Substitutions in a nanobody modelled against a Mytilus coruscus SGNH hydrolase-type esterase domain-containing protein

The target was an SGNH hydrolase-type esterase domain-containing protein from Mytilus coruscus.

Target sequence: MGLKDLESTIRKLLKYEKPPKYVVLHIAGNDLGETKVGYLRNEIKATLEKVHSYLPNSSIVWSQILPRTHWRYSESHDCMMTSRLRINSAIASFVLQHEGHYIKYPDILPNSTFLKEYGVHLTDLGNDIFLNNLQGALEMFICSGSSTYPDNFGSMHIS

Starting nanobody, numbered sequentially along the chain: QVQLVEYGGGSVQAGGYLRLSCVASGSTFTPLVMGWYRQAPGKERELVASITSSGSTEYADSVKGRFTISRDNAKNTVYLQMNSLKPEDTAVYYCAAKVGFRPSSQYWGQGTQVTVSS

Predicted starting complex, target first:
Amino acid sequence: MGLKDLESTIRKLLKYEKPPKYVVLHIAGNDLGETKVGYLRNEIKATLEKVHSYLPNSSIVWSQILPRTHWRYSESHDCMMTSRLRINSAIASFVLQHEGHYIKYPDILPNSTFLKEYGVHLTDLGNDIFLNNLQGALEMFICSGSSTYPDNFGSMHIS
Amino acid sequence: QVQLVEYGGGSVQAGGYLRLSCVASGSTFTPLVMGWYRQAPGKERELVASITSSGSTEYADSVKGRFTISRDNAKNTVYLQMNSLKPEDTAVYYCAAKVGFRPSSQYWGQGTQVTVSS
């Protein structure tokens, strides 16, 4: 599902369900490399604004684009990983400046432990880590109102 | 603190037109969404129209084709052109602005009366 299909899906769901307290947007991974980074960045920002306009009583959460070993629009792994980092950083800055939330997945690396043989879909272990981070993030946002997960101190010992 | 001030309300006969404007002040960033709500006596406040900073619009079904929302991001101002007004459009019209991605990030104006007489 691309960015263009998201609006119609949200409108359909809102016919039948009350709005959630948090909306996690894990999007645009398949769009990377189709257009220049600057254009995609603006499209993601506009999409976040549109989703929030349909769900004004929900908090918006940006979930970073995951690393991959295969990309739909490019075979240059290093260029695409750099573009991923640039998009994630720009959207995180935008979301955090506007009181949103940001989820990172530092334990999901671009290798066969976490990615299936075609380099896009997560292994069972990769999915478990992804869902565990998502659950931990939402719990932290609900309980503490924090902006980013994980926080800057991922270890348990902080004095 | 964000403050919203509405302009342009008043009384008009059915079939007439009005143009509302609302200026948002005190926001560091251009509001993500601006819009207009209305509330008639004894009824709940309802969305009339909204517009994002990128220009995406939403309208209540009851006003589609008659009302047009627009905004000037440089002035943090939202406009509502109301044509073909009907008595059922009579309400207090409230400007709203979302400056952030949380429910608490919404601000409201004091409201301006629109009265449409038959």
């Amino acid at each position: 599902m691309g960015l263009k299909d998201l609006e119609s899906t949200i409108r359909k769901l809102l016919k039948y369900e009350k709005p959630p307290k948090y909306v996690v947007l894990h999007i645009a991974g398949n769009d990377l490399g189709e257009t220049k980074v600057g254009y995609l960045r603006n499209e993601i920002k506009a999409t976040l604004e549109k989703v929030h306009s349909y769900l004004p009583n929900s908090s918006i959460v940006w979930s970073q684009i995951l690393p991959r070993t295969h990309w739909r629009y490019s075979e240059s792994h290093d260029c695409m990983m750099t573009s991923r980092l640039r998009i994630n950083s720009a959207i995180a800055s935008f979301v955090l400046q506007h009181e949103g939330h940001y989820i990172k997945y530092p334990d999901i690396l671009p290798n066969s432990t976490f990615l299936k043989e075609y380099g896009v879909h997560l292994t069972d272990l990769g999915n478990d880590i992804f869902l565990n981070n998502l659950q931990g993030a939402l719990e932290m946002f609900i309980c503490s109102g924090s902006s980013t997960y994980p926080d800057n101190f991922g270890s348990m010992h902080i004095s | 603190q964000v403050q919203l001030v509405e302009y342009g309300g008043g009384s008009v006969q059915a079939g007439g037109y009005l143009r509302l404007s609302c200026v948002a002040s005190g926001s560091t960033f251009t509001p993500l969404v601006m819009g207009w709500y209305r509330q008639a006596p004894g009824k709940e406040r309802e969305l009339v129209a909204s517009i994002t900073s990128s220009g995406s619009t939403e309208y209540a079904d009851s006003v589609k084709g008659r009302f047009t929302i627009s905004r000037d991001n440089a002035k943090n101002t939202v406009y509502l052109q109301m044509n073909s007004l009907k008595p059922e459009d009579t309400a207090v019209y409230y400007c709203a602005a979302k400056v952030g991605f949380r429910p608490s990030s919404q601000y409201w104006g004091q409201g301006t009366q629109v009265t449409v007489s038959s």

All structures were predicted, and every effect on binding was computed from the modelled interface rather than measured.

The first design carried p.Arg102Thr + p.Gln106Gly in CDR3. Arg102 had lain against target Glu99 and hydrogen-bonded to target His101 and the backbones of Glu99 and Gly145, while Gln106 had only grazed target Pro56. The pair was predicted to be beneficial, and this design became the incumbent. Thr102 still touched target Glu99, Gly106 made no steady contact, and binder Ser105 lost its hydrogen bond to Glu99. These contacts did not explain the gain, and neither substitution could be credited alone.

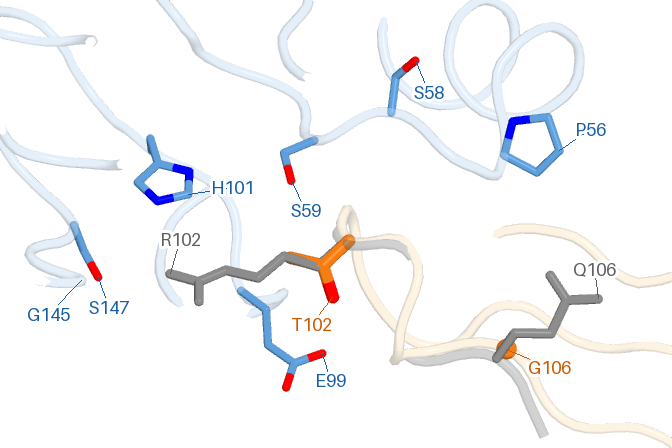
Substitutions p.Arg102Thr + p.Gln106Gly near target Pro56, Glu99, His101 and Gly145, with old side chains gray, new ones orange and target residues blue. Dashes in these pictures mark polar contacts in a single prediction; the discussion ignores those that don't recur across predictions.

The substitution p.Pro103Leu replaced a CDR3 proline that rested on the target loop residues Asn57 and Ser58. The design came out far behind in the prediction. It had no reliable pose, possibly because the compact proline ring had held CDR3 in a shape suited to that loop.

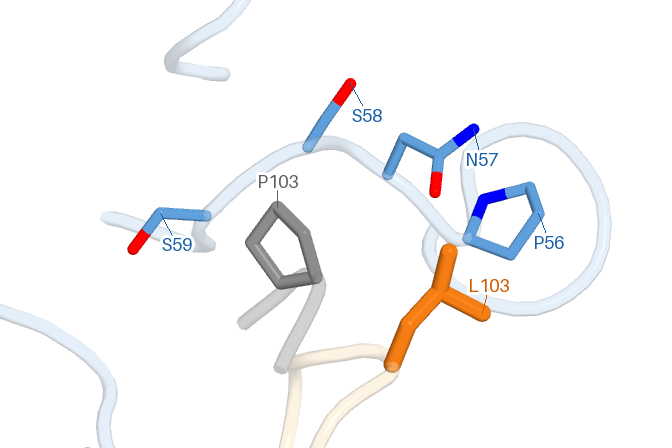
Substitution p.Pro103Leu beside target Pro56, Asn57, Ser58 and Ser59.

In p.Ser53Leu + p.Pro103Gln, the same proline was changed together with CDR2 Ser53, which hydrogen-bonded to target Glu49. By the model, this design was much less likely to bind. No dependable complex emerged. A leucine side chain cannot form the serine's bond and glutamine lacks proline's rigidity, so either change may have contributed.

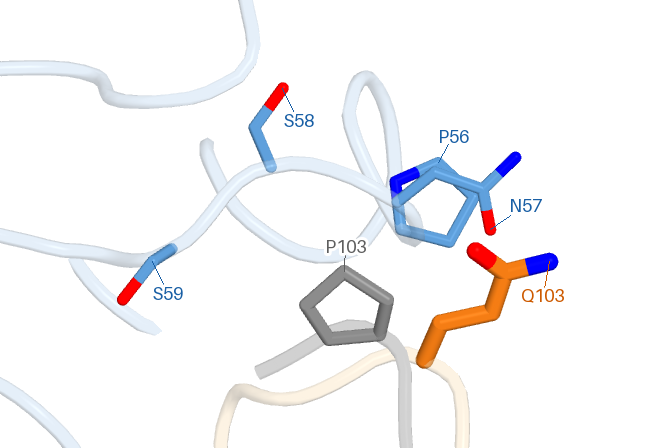
Substitution p.Pro103Gln with target residues Pro56 to Ser59.

Next, p.Phe101Asp altered a CDR3 residue lying among target Leu48, His52, Ile60, Phe94, Val95, His98 and Gly100, its backbone hydrogen-bonded to those of Ile60 and His98. The substitution was predicted to be strongly deleterious. The nanobody could not be placed with confidence, probably because a small, charged carboxylate was a poor replacement for an aromatic ring in this largely hydrophobic pocket.

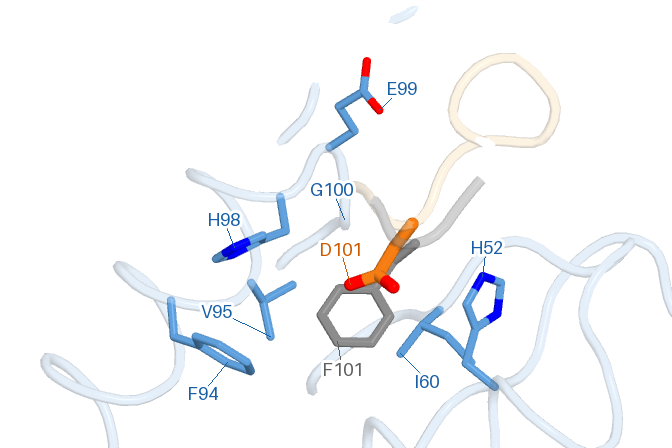
Substitution p.Phe101Asp, laid onto the earlier pose, among target His52, Ile60, Phe94, Val95 and His98.

The design p.Ser53Gly + p.Gly100Gln removed the serine hydroxyl that bonded to target Glu49 and added a side chain to a CDR3 glycine whose backbone bonded to target His52. It fell far behind the incumbent in the prediction, and its placement was uncertain. Glutamine may have crowded the interface or disfavored a backbone shape open to glycine, although its effect was not separated from that of the serine change.

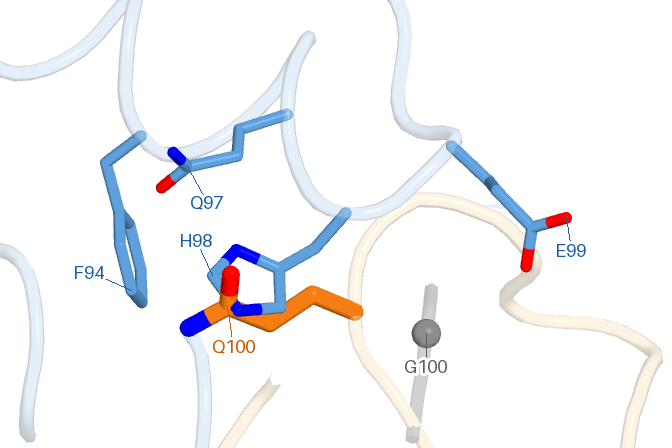
Substitution p.Gly100Gln, laid onto the earlier pose, near target Phe94, Gln97, His98 and Glu99.

With p.Thr52His + p.Pro103Tyr, aromatic side chains replaced CDR2 Thr52, which touched target Glu49, and the proline next to target Asn57 and Ser58. The model rated this design much less likely to bind and gave it no trustworthy pose. This again fitted a need for proline at position 103, but the bulk of histidine could also have been responsible.

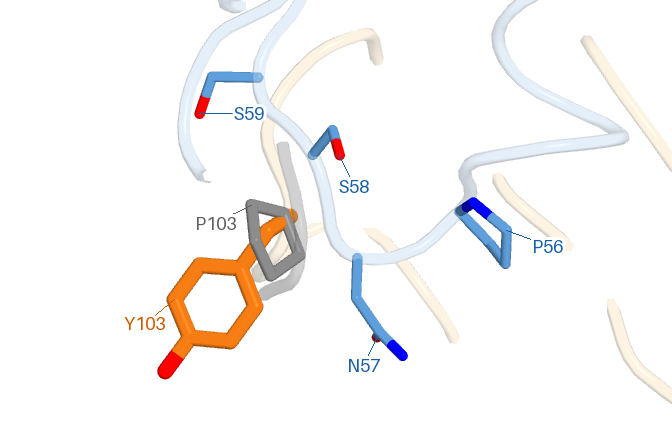
Substitution p.Pro103Tyr, laid onto the earlier pose, beside target Pro56 to Ser59.

The substitution p.Lys98His changed a CDR3 lysine that lay against target His52 and Pro56 and hydrogen-bonded to the Pro56 backbone. It came out ahead in the prediction and was carried forward. The new histidine touched the same residues without the hydrogen bond. A compact, mostly neutral ring may have suited this spot better than a long, charged chain.

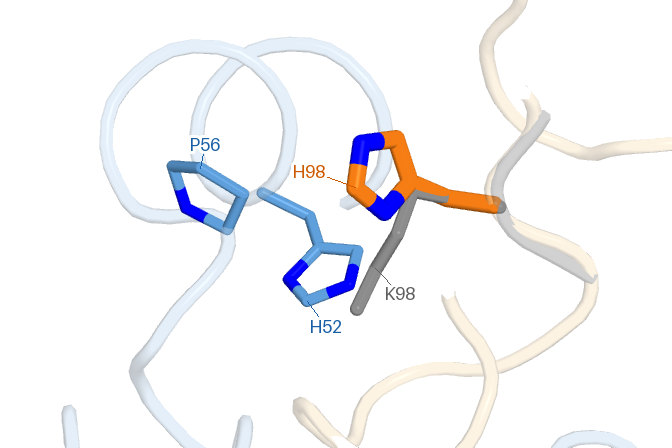
Substitution p.Lys98His next to target His52 and Pro56.

In p.Phe101Leu, an aliphatic side chain replaced the ring enclosed by target Leu48, His52, Ile60, Phe94, Val95 and His98. The predicted effect was strongly deleterious. The nanobody adopted a different pose, with Leu101 against target Asp107, Phe114 and Ile129 and its backbone hydrogen-bonded to Asp107. Taken with the aspartate result, this suggested that the original pocket needed the size and flat shape of phenylalanine as well as its hydrophobicity.

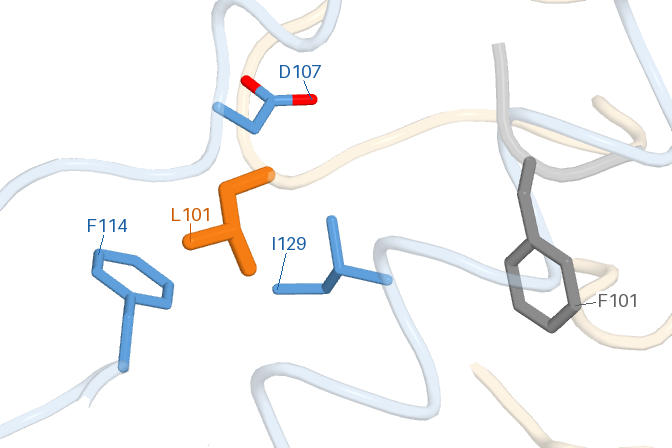
Substitution p.Phe101Leu, with the old binder laid onto the new pose, near target Asp107, Phe114 and Ile129.

The next design, p.Thr30Asn, altered a CDR1 residue that had no steady contact with the target. It was more likely to bind, by the model, and became the incumbent. Asn30 made no lasting contact either, but the interface shifted elsewhere. Binder Val33 gained contact with target Glu49, and framework Tyr37 met target Pro56 and hydrogen-bonded to the backbone of target Ser53. Binder Phe29 left target Gln97 and His98, and binder Ser53 lost its bond to target Glu49. The benefit was presumably indirect, perhaps arising from a change in CDR1 shape.

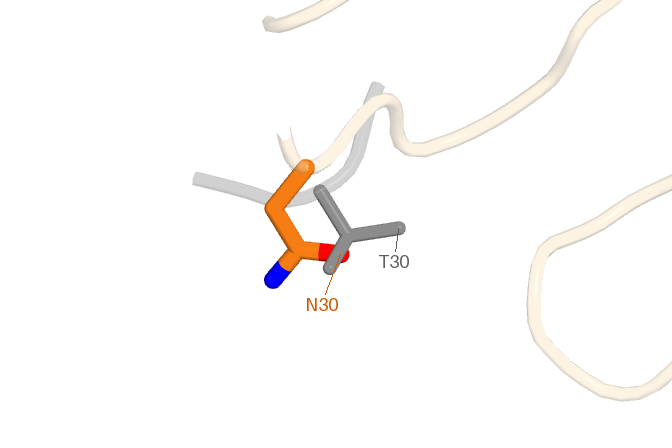
Substitution p.Thr30Asn, with no target residue close enough to be drawn.

The design p.Val33Lys + p.Glu58Phe changed both CDR1 and CDR2. Val33 had touched target Glu49 and Ser53. Glu58 had lain against target Lys50, Tyr54 and the like-charged Glu7, forming salt bridges with Arg11 and Lys50 and a hydrogen bond with Tyr54. In the prediction the pair came out far behind, and no reliable complex formed. Either larger side chain may have fitted poorly against the target helices.

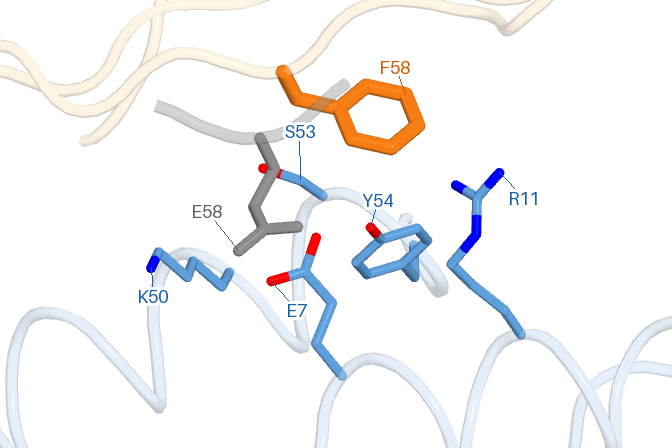
Substitution p.Glu58Phe among target Glu7, Arg11, Lys50, Ser53 and Tyr54.

The single substitution p.Glu58Leu removed the same carboxylate from its place near target Glu7, Arg11, Lys50 and Tyr54. It was predicted to be neutral, and the incumbent was retained. Leu58 gave up the salt bridges and hydrogen bond but stayed against target Glu7, Lys50 and Tyr54. Binder Thr52 and Asp61 gained contacts with target Ala46 and Arg11, respectively, and the binder Thr102 backbone bonded to target His52. These additions, the preserved packing and relief from repulsion by Glu7 may have offset the losses.

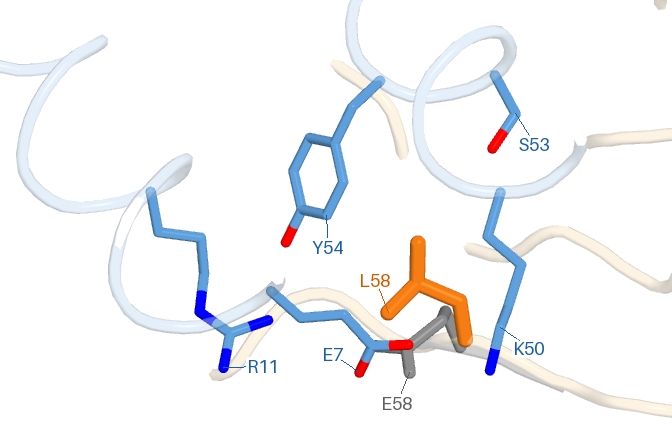
Substitution p.Glu58Leu among target Glu7, Arg11, Lys50, Ser53 and Tyr54.

In p.Leu32Phe + p.Ser50Asn, larger residues replaced CDR1 Leu32, which nestled against target Glu49, Phe94 and His98, and CDR2 Ser50, which hydrogen-bonded to target Ser53. Binding was much less likely, by the model, and the pose was unresolved. Crowding at either site was plausible, but the two could not be distinguished.

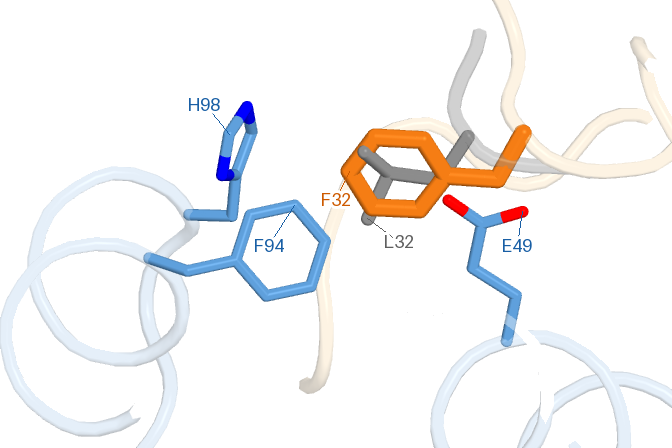
Substitution p.Leu32Phe facing target Glu49, Phe94 and His98.

The substitution p.Leu32Val shortened that same side chain against target Glu49, Phe94 and His98. The design came out about level in the prediction and was not carried forward. Val32 kept these neighbors, binder Ser53 regained its bond to target Glu49, and binder Val33 lost contact with target Ser53. A smaller branched aliphatic residue apparently covered this patch adequately.

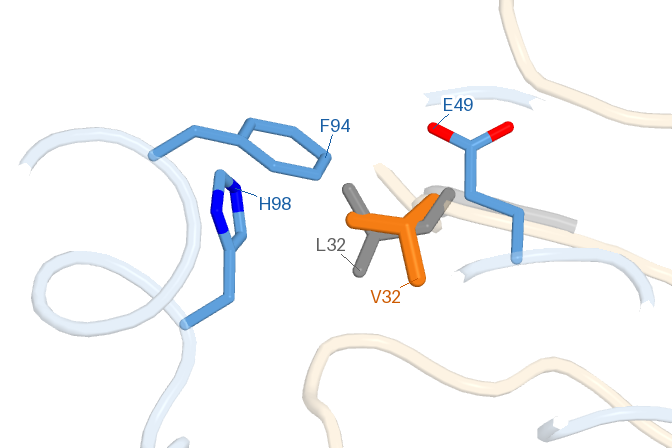
Substitution p.Leu32Val facing target Glu49, Phe94 and His98.

With p.Glu58Gln, an amide replaced the carboxylate that paired with target Arg11 and Lys50 and contacted Glu7 and Tyr54. This was predicted to be strongly deleterious. Gln58 touched only target Tyr54, binder Tyr37 lost contact with target Pro56, and binder Ser50 lost its bond to target Ser53. Loss of charge alone could not account for the result, since leucine had been tolerated. More likely, glutamine gave up the salt bridges without preserving the packing that leucine had kept.

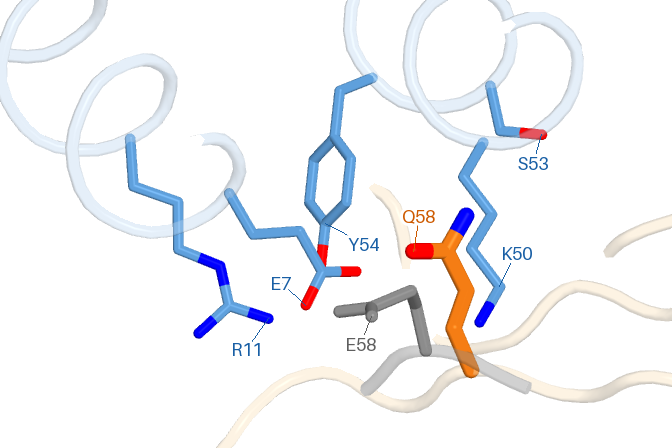
Substitution p.Glu58Gln among target Glu7, Arg11, Lys50, Ser53 and Tyr54.

The design p.Gly100Tyr + p.Pro103Ser replaced the CDR3 glycine bonded to target His52 and the proline resting on target Asn57 and Ser58. It trailed far behind in the prediction, with no convincing pose. Either change might have distorted the loop that presented binder Phe101 to its pocket.

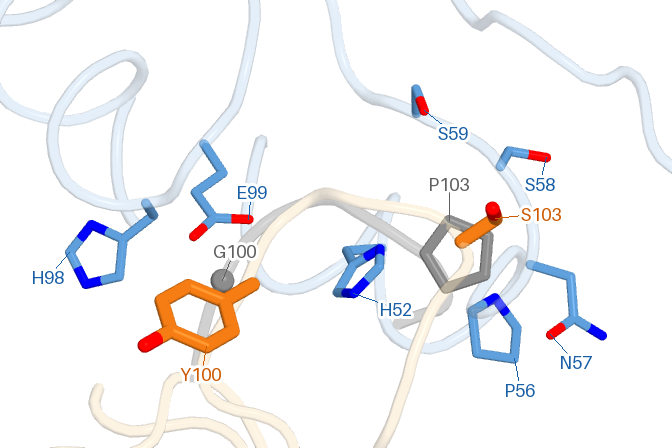
Substitutions p.Gly100Tyr + p.Pro103Ser near target His52, Asn57, Ser58, His98 and Glu99.

The substitution p.Thr28Ile changed a CDR1 residue with no persistent target contact. By the model, the design was about as likely to bind as the incumbent, which was kept. Ile28 also made no steady contact, although binder Thr102 gained a hydrogen bond to target Glu99. The side chain probably lay too far from the target for added hydrophobicity to matter.

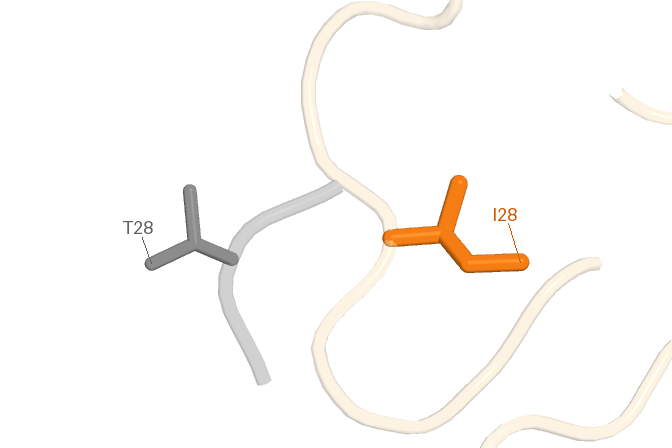
Substitution p.Thr28Ile, with the old binder laid onto the new pose and no target residue near enough to be drawn.

The best design overall carried p.Thr30Asn + p.Lys98His + p.Arg102Thr + p.Gln106Gly. It came out far ahead of the starting nanobody in the prediction, and its interface was modelled with confidence.

Final sequence: QVQLVEYGGGSVQAGGYLRLSCVASGSTFNPLVMGWYRQAPGKERELVASITSSGSTEYADSVKGRFTISRDNAKNTVYLQMNSLKPEDTAVYYCAAHVGFTPSSGYWGQGTQVTVSS

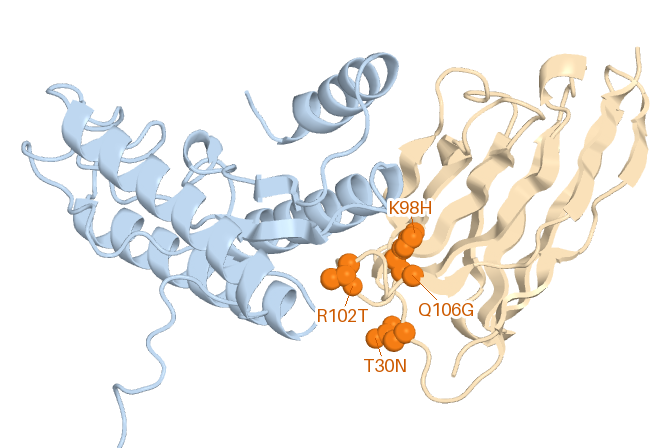
The whole final complex, with the target pale blue, the binder pale orange and side chains that differ from the start shown as orange spheres.

The predictions favored a binder anchored by Phe101, with its ring in the pocket around target Leu48, Ile60, Phe94 and Val95 and its backbone bonded to target Ile60 and His98. Neither aspartate nor leucine could stand in for it. They also favored keeping binder Pro103 and probably Gly100, although the glycine was only changed alongside other residues. Histidine was preferred to lysine at binder position 98, against target His52. Binder Thr102 and Gly106 were supported only as a pair, and Asn30 appeared to help indirectly.

Along the target helices, the predictions favored leucine or valine at binder position 32, and glutamate or leucine, but not glutamine, at position 58, where packing against target Glu7, Lys50 and Tyr54 seemed to matter. Binder Val33, Ser50, Thr52 and Ser56 added small side chains to this surface, and framework Tyr37, Leu47 and Trp108 together covered target Ser53, Tyr54 and Pro56. Designs that enlarged binder residue 33, 50 or 52 were all strongly disfavored, which argued against added bulk there, though each also carried a second substitution.